# Reading a nanobody interface on a lipocalin-like target

Target, a lipocalin-like protein from Flavobacterium (possibly one domain of it): MKKTILVITATTALFFASCADKTNKTEGEATSVESTQAEPEKAAEPEEATIVGTWKLSDIDLGMEAPKGKEQALEDMKKKMIAETVYTFNADGTMTFKNPMVPETPATYTQEDSKIIITDNKTKKAETISVEELTAEKLVLSSEQGGRKAVMTFSK

Starting binder, a nanobody of 121 residues: QVQLVESGGGLVQAGGSLRLSCTASGYISGIFIAAWYRQAPGKERELVAAILFDGKIIYADSVKGRFTISRDNTKNTVSLQMDSLKPEDTAVYYCNAIGSPDGQIFPRSFWGQGTQVTVSS

This is the structural model for those sequences.
Amino acid sequence: MKKTILVITATTALFFASCADKTNKTEGEATSVESTQAEPEKAAEPEEATIVGTWKLSDIDLGMEAPKGKEQALEDMKKKMIAETVYTFNADGTMTFKNPMVPETPATYTQEDSKIIITDNKTKKAETISVEELTAEKLVLSSEQGGRKAVMTFSK
Amino acid sequence: QVQLVESGGGLVQAGGSLRLSCTASGYISGIFIAAWYRQAPGKERELVAAILFDGKIIYADSVKGRFTISRDNTKNTVSLQMDSLKPEDTAVYYCNAIGSPDGQIFPRSFWGQGTQVTVSS
């Protein structure tokens, strides 16, 4: 399965573990719906990667060159961002985010294929963000505006 | 989206003072770095002063002791007090901010359109 199941389908987490569950006995004629689940290598297992959880920033690329004279300031900002940025995604579609300048802020999110849409609860403004990678321990988000791509890498 | 608007430029005699102000026309909930740059005719844009999210301030050597940068997060405003102005301070002054528009998680860089400062001898 090479495309790490990045397709974060908004499908509820019906853990089909039970469905593939398992191998209902052959004699039961497994009504095979298994034809759909069984073969992603570990995708039907309970260890599916999920965005749900608390993620800490481990790297950030702002997609810009440092303006002349600001190189050290940008580096200091990146270090502080890595030290203090935490995003928590909850299974019920709520989330919070914080960083060195912004206190913990409640929001909601939805998932659609390889994107998430985050809506700030206070301003009601939405941001669409690409999920470049999602594993059990790594989340890579990106956003592109004005021809520049910024990337944030998170770990659990 | 967010736009930065500068004001306070103008013509002043050498030795005089001006106060530049820069206000965001949208809501920025997290400004990590705010700065003033300037560009004189025929020269590259250069940093004049910056104030970081932790309060650290950086000045270009040519303006230390004469210019003071400050910010007011309540009004989303950054200002540059310019005292003891010299003809070589003549330039277009630009406001720059790096921060997150309200509700967005990725930081962005924003620039103003610039305001002219002319110091006559």

## The site

The structures, contacts and binding outcomes below all come from computer models; none was measured in a laboratory. Residue numbers simply count along each chain as shown.

The target offers two neighboring surfaces. One is a helix carrying A73, L74, D76, M77, K80 and M81, with the loop residues N99 and M101 close by. The other is a strand surface where greasy residues (F97, I118, I129, L141, A150) lie near polar or charged ones (E127, S143, Q145).

In the starting binder, F32 and I33 of CDR1 and F53 of CDR2 lie against the helix side. CDR3 reaches the strands: I105 and F106 fill greasy ground, and R108 pairs with target E127. Each new design is compared with the reference, meaning the strongest computed design up to that point.

## 1. F53A and F106N

Can two aromatic side chains, one in CDR2 and one in CDR3, give way to a small one and a polar one?

Result: Computed binding goes down, and the starting binder stays the reference. F53 touches target M77, K80 and M101, while A53 reaches nothing. F106 covers a broad patch from I129 to M152, and N106 keeps only S143. The likely reason is lost greasy contact, though the pair doesn't show which mutation costs more.

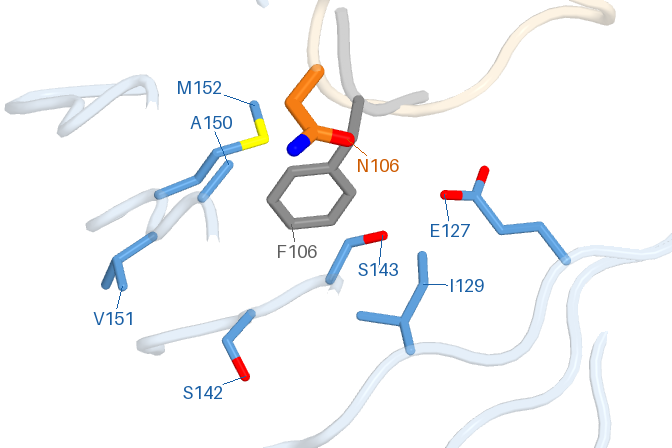
Close-up of F106N, old side chain gray and new one orange, with target residues E127, I129, S142, S143, A150, V151 and M152 in blue. Only one of the repeated predictions is pictured each time, with dashes for its possible hydrogen bonds; only those that persist from model to model count as bonds in the text.

## 2. F53W and F106R

What if position 53 gets a larger aromatic and position 106 a long, charged side chain?

Result: This design is inferior by the score, so the reference is unchanged. W53 still meets target M77 and K80 but loses M101. R106 gains a hydrogen bond to S143 and keeps A150 and M152, yet gives up I129 and L141. A charge probably suits this greasy patch poorly, but W53 may share the blame.

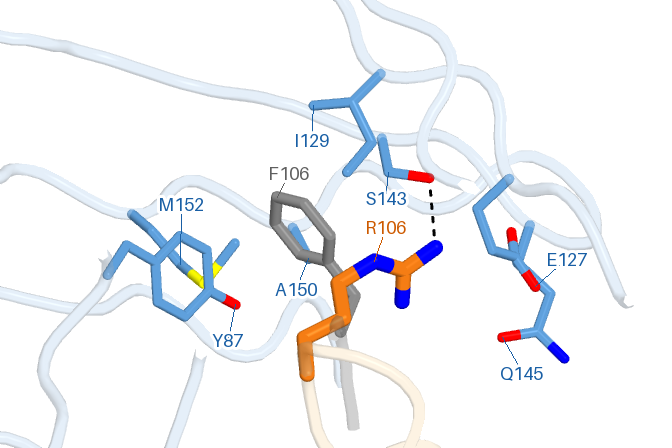
Close-up of F106R with target residues Y87, E127, I129, S143, Q145, A150 and M152.

## 3. I105D and F106L

Two neighbors in CDR3 change together: one becomes acidic, the other stays greasy but loses its ring. Does the loop tolerate it?

Result: A large predicted loss, and the reference stands. I105 sits among target Y87, F97, I118 and I129. The model can't place the new side chains reliably, so their contacts can't be compared. A negative charge in such greasy surroundings is a plausible cause; the share due to L106 is unknown.

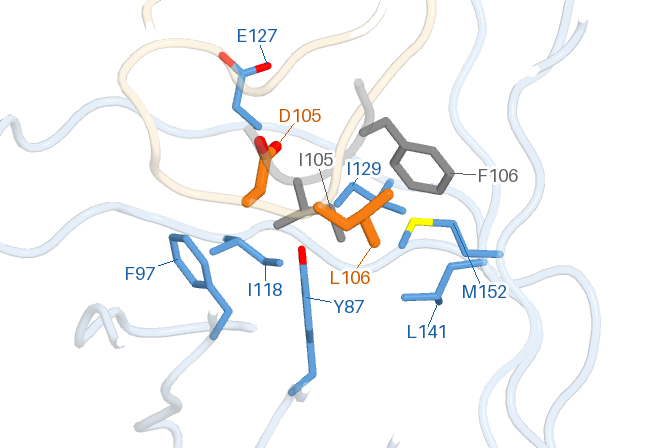
Close-up of I105D and F106L with target residues Y87, F97, I118, E127, I129, L141 and M152.

## 4. F32I and S100Y

Here CDR1 swaps an aromatic for a branched aliphatic, and CDR3 swaps a small polar residue for a large aromatic. Does the exchange pay?

Result: Computed binding goes up by a large margin, and this design becomes the reference. I32 keeps target M77, M81 and M101 and adds L62, though it loses N99. S100 touches nothing, whereas Y100 reaches M81, N99 and M101. L47 and L52 also gain contacts. The added greasy and aromatic surface probably helps, but the two mutations can't be credited separately.

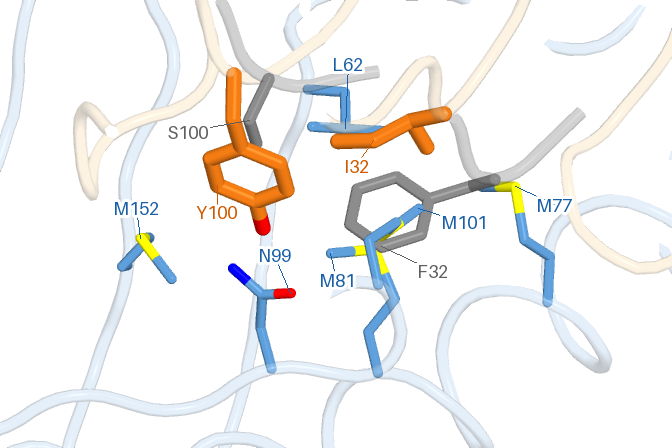
Close-up of F32I and S100Y with target residues L62, M77, M81, N99, M101 and M152.

## 5. Y100H

Position 100 in CDR3 is now tested alone: can a smaller, more polar ring replace tyrosine?

Result: The mutation is predicted to be harmful, so Y100 stays. H100 makes a hydrogen bond to target N99 but loses its contact with M81 and M101, and I32 lets go of M81 too. One polar bond apparently doesn't repay the lost contact with the methionines.

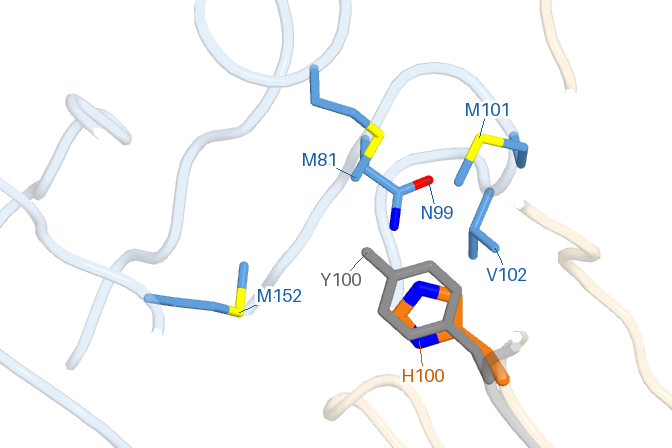
Close-up of Y100H with target residues M81, N99, M101, V102 and M152.

## 6. R108Y and F110P

Late in CDR3, an arginine becomes tyrosine and a phenylalanine becomes proline. Is the positive charge needed?

Result: Computed binding drops sharply, and the reference is kept. R108 has a salt bridge with target E127 and hydrogen bonds to S143 and Q145; Y108 keeps only contact with Q145. Losing the charge pair is a likely cost. Position 110 has no lasting contact before or after, but a part for proline can't be excluded.

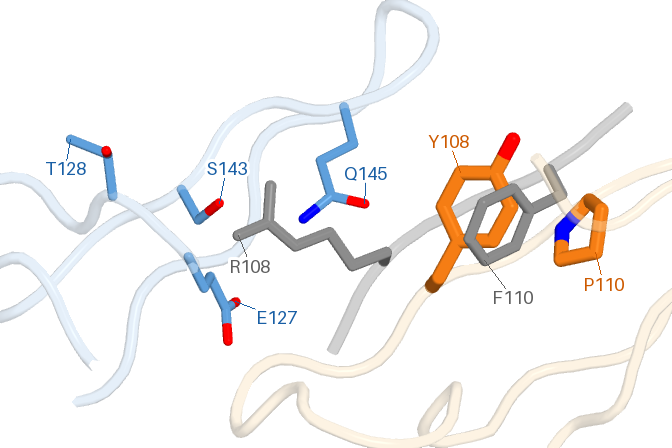
Close-up of R108Y and F110P with target residues E127, T128, S143 and Q145.

## 7. D54N

In CDR2, an acidic side chain becomes its neutral near-twin. Does the charge matter?

Result: The score hardly moves; the mutation is predicted to be harmless but is not carried forward. D54 lies against target K80, while N54 shifts to M77. The salt bridge between binder K56 and target D76 disappears, and R108 gains contact with E127. These small exchanges may roughly cancel.

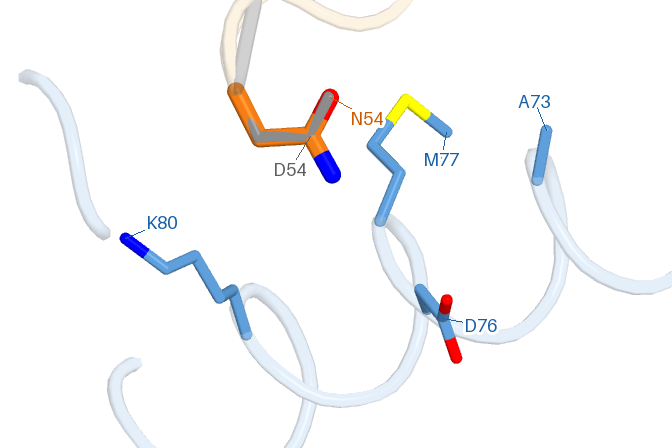
Close-up of D54N, the old binder laid onto the new pose, with target residues A73, D76, M77 and K80.

## 8. I32M

Both side chains are greasy, but methionine is longer and unbranched. Will it serve as well in CDR1?

Result: No; the predicted loss is large, and I32 remains in the reference. M32 still meets target L62, M81 and M101 but drops M77, and the salt bridge from binder D61 to target K70 goes as well. The branched shape may simply fit better here, though these contacts only partly explain so large a drop.

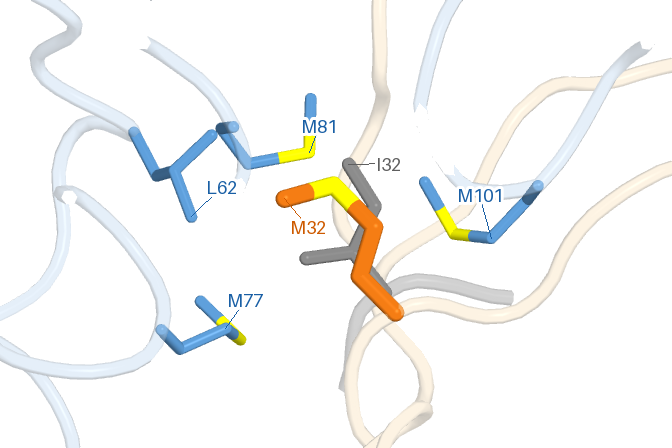
Close-up of I32M with target residues L62, M77, M81 and M101.

## 9. Y100A and R108F

Two CDR3 positions change together, one cut back to a methyl group and the other made aromatic. Can the interface absorb both?

Result: This design is far inferior by the score, and the reference holds. A100 loses everything Y100 touches: target M81, N99 and M101. F108 lies against S143, E144 and Q145 but can't form the salt bridge with E127. Both losses probably count, in unknown proportion.

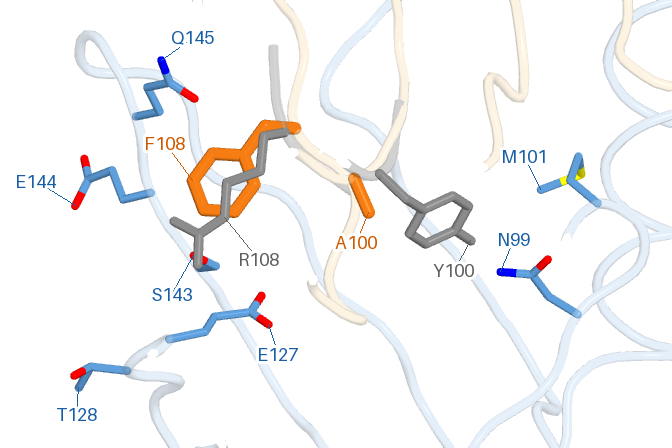
Close-up of Y100A and R108F with target residues N99, M101, E127, T128, S143, E144 and Q145.

## 10. D102Y

An acidic CDR3 side chain sits near a target lysine. Is it worth trading for an aromatic?

Result: Yes, there is a predicted gain, and D102Y joins the reference. D102 only grazes target T123 and K125, while Y102 settles firmly against T123. R108 loses its hydrogen bond to Q145 along the way. The larger side chain plausibly offers more contact than the acid did.

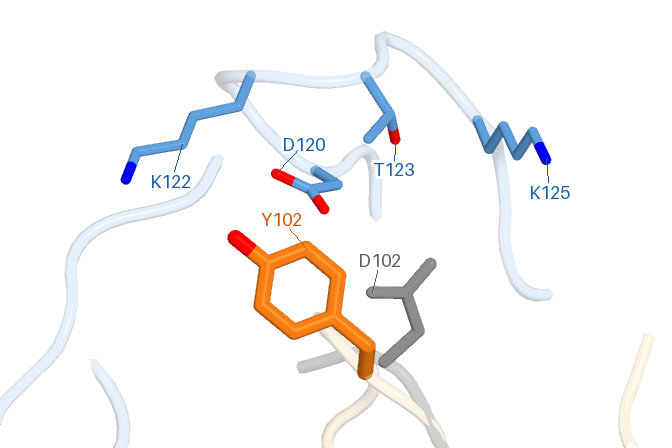
Close-up of D102Y with target residues D120, K122, T123 and K125.

## 11. F53L

With position 53 changed alone, can an aliphatic side chain do the work of the CDR2 aromatic?

Result: Computed binding goes down, so F53 stays. In the current reference F53 meets target M77, M81, P100 and M101. L53 keeps most of these and adds K80, but loses M81. Nearby, I32, D54 and K56 each lose a contact. The smaller, ringless side chain probably fills the space less well.

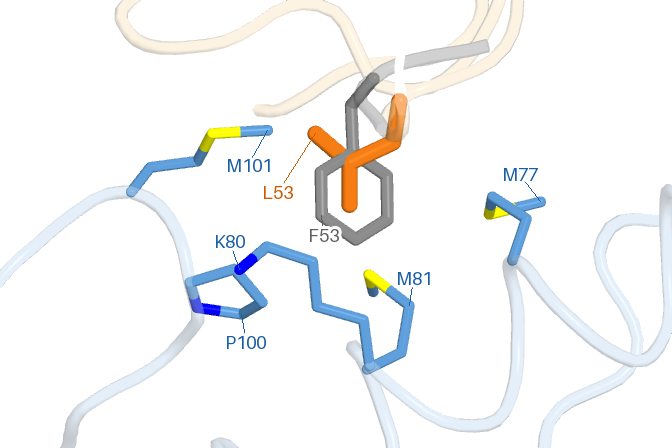
Close-up of F53L with target residues M77, K80, M81, P100 and M101.

## 12. G103F and S109K

CDR3 takes on a bulky ring at one position and a positive charge at another. Does more side chain mean more binding?

Result: Not here: the predicted loss is large, and the reference is unchanged. F103 does gain target F97, T105 and D120. But K109 sits near R148, also positive, and Y37, N96 and I98 all lose their contacts with R148. Repulsion between the two charges is a reasonable suspect, though F103 isn't cleared.

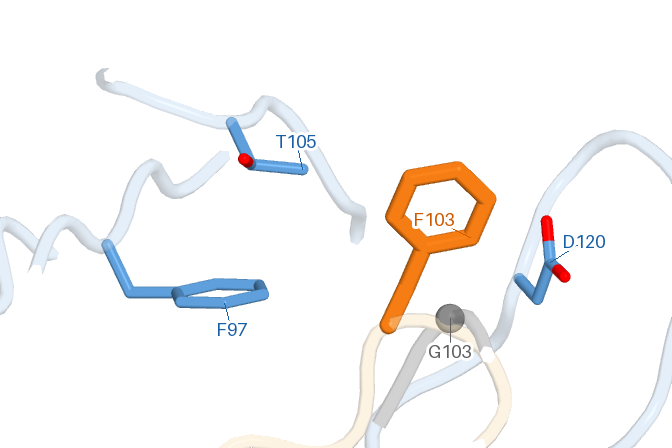
Close-up of G103F with target residues F97, T105 and D120.

## 13. F53G and F110Y

What happens when the CDR2 side chain is removed altogether, while F110 in CDR3 gains a hydroxyl?

Result: Computed binding falls far, and the reference stays. G53 does no more than graze target M77, and I33 loses M77 as well. Y110 gives up the slight touch F110 has on Q145. The missing ring at 53 is the more visible loss, but the mutations aren't separated.

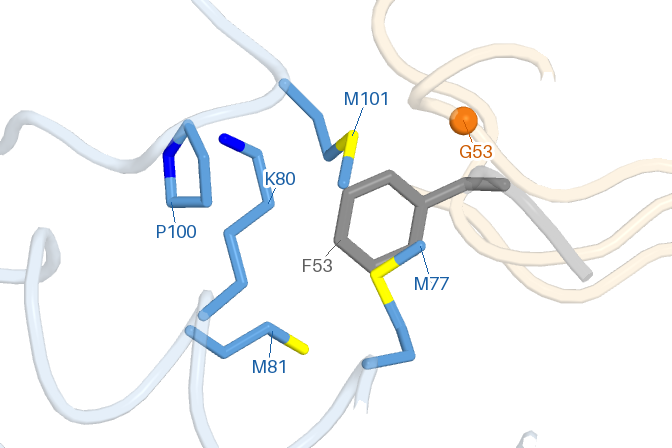
Close-up of F53G with target residues M77, K80, M81, P100 and M101.

## 14. I32P and F110V

Can rigid proline stand in CDR1, with a smaller aliphatic at 110?

Result: The pair is predicted to be strongly harmful, and neither mutation is kept. I32 touches target L62, M77, M81 and M101; P32 has only a trace of contact with M101. S29, I31 and I33 gain contacts nearby, evidently not enough. V110 also loses the light touch on Q145, so the blame can't be assigned fully.

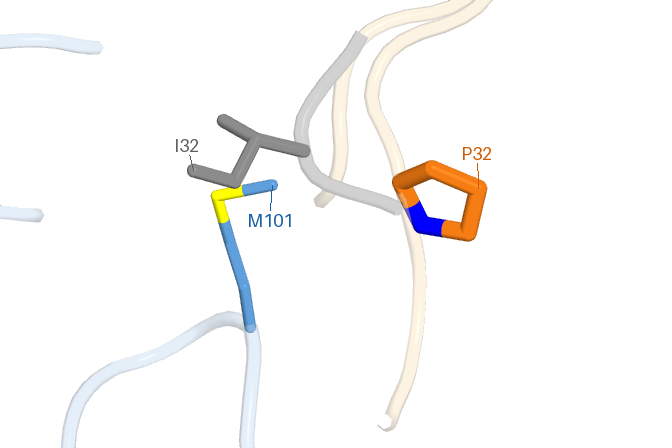
Close-up of I32P, the old binder laid onto the new pose, with target residue M101.

## 15. I31K and N96E

One mutation adds a positive charge in CDR1, the other a negative charge in CDR3, near target R148. Do the charges find partners?

Result: They don't, and the score falls far below the reference, which stands. K31 gains contact with target M101, but neighboring I32 loses L62, M77 and M81. N96 has a hydrogen bond to R148; E96 touches nothing, despite its opposite charge. The disturbed greasy contacts of I32 may matter most, though this is uncertain.

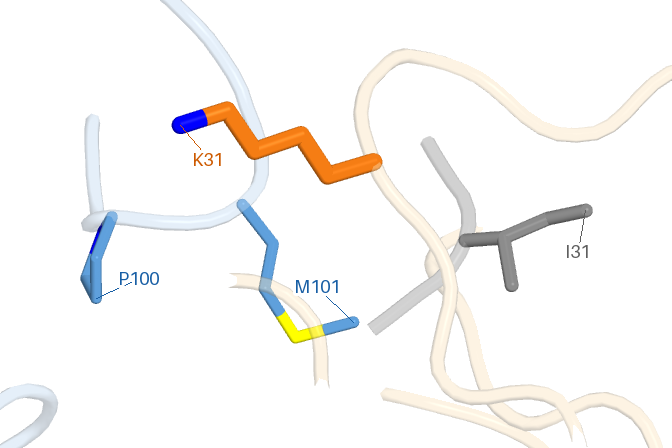
Close-up of I31K, the old binder laid onto the new pose, with target residues P100 and M101.

## 16. F106M

Position 106 in CDR3 is tested alone: can a flexible, greasy side chain replace the ring?

Result: This design is superior by the score and becomes the reference. M106 keeps every target contact of F106, including I129, L141, A150 and M152, and its backbone still bonds to E127. P107 gains A150, while R108 loses its hydrogen bond to S143. Methionine's flexibility may suit the patch, but the contacts alone don't explain the gain.

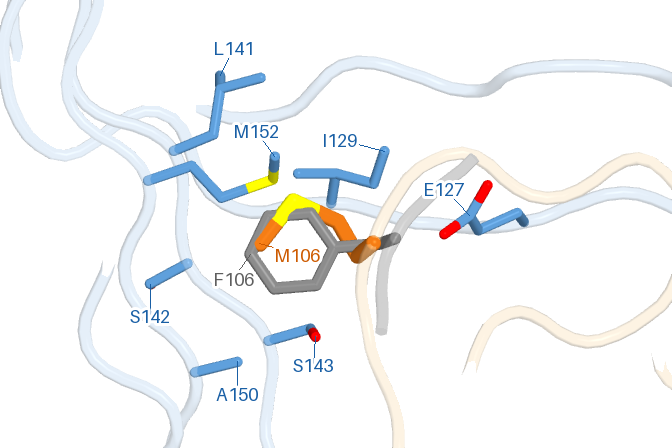
Close-up of F106M with target residues E127, I129, L141, S142, S143, A150 and M152.

## 17. Y102W and F110L

Would a still larger aromatic at 102 do better, alongside an aliphatic at 110?

Result: The design is predicted to be inferior, and Y102 and F110 stay. Y102 has a hydrogen bond to target K122 and lies against T123; W102 only skims D120 and T123. L110 holds Q145 more weakly than F110 does. Lost polar contact at 102 may contribute, but the effects are not separated.

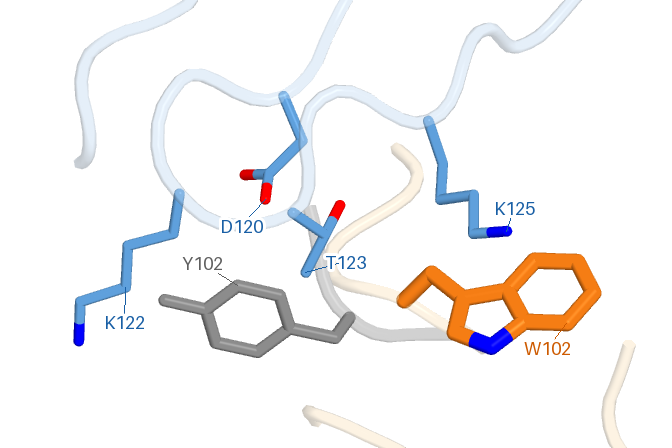
Close-up of Y102W with target residues D120, K122, T123 and K125.

## 18. G30H

Can a CDR1 glycine at the edge of the interface carry a ring?

Result: It can, with virtually no change in the score, so the mutation is harmless but not adopted. G30 only brushes target M101, while H30 rests against M101 and V102. R108 also gains a hydrogen bond to the backbone of T128. Extra contact at the edge apparently adds little.

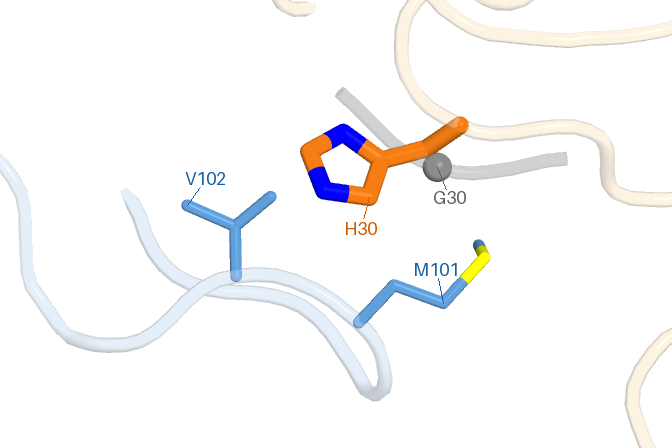
Close-up of G30H with target residues M101 and V102.

## The final design

The best design is the one from trial 16. It carries F32I, S100Y, D102Y and F106M, and its computed binding is far better than that of the starting binder.

Final binder: QVQLVESGGGLVQAGGSLRLSCTASGYISGIIIAAWYRQAPGKERELVAAILFDGKIIYADSVKGRFTISRDNTKNTVSLQMDSLKPEDTAVYYCNAIGYPYGQIMPRSFWGQGTQVTVSS

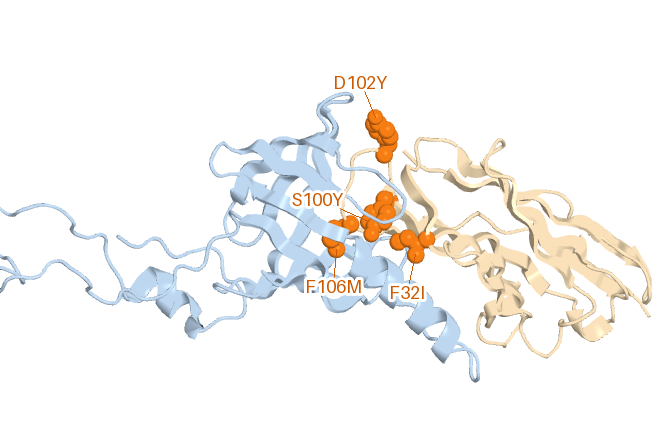
The whole final complex, target pale blue and binder pale orange, with side chains that differ from the start as orange spheres.

## What this target wants from a binder

On the helix side, the predictions favor greasy side chains that fit among target M77, M81 and M101. Position 32 wants isoleucine: methionine alone does far worse, and proline fails in a pair. Position 53 wants phenylalanine. Leucine alone is worse, and alanine, tryptophan and glycine all lose in pairs. Position 100 wants tyrosine, since histidine alone is worse even with a new hydrogen bond.

On the strand side, position 106 favors methionine over phenylalanine, while the designs with asparagine or arginine there lose. I105 is best left greasy; its one acidic replacement fares very badly, though in a pair. R108 seems valuable opposite target E127, as both designs that remove its charge lose heavily, again in pairs. At 102, tyrosine beats aspartate, and tryptophan shows no advantage.

What to avoid, as far as the models can tell, is polar or charged side chains in the greasy patches, and probably added positive charge near target R148. Positions 30 and 54 tolerate the single changes tried. A new contact is not a gain in itself: several losing designs make one while giving up others.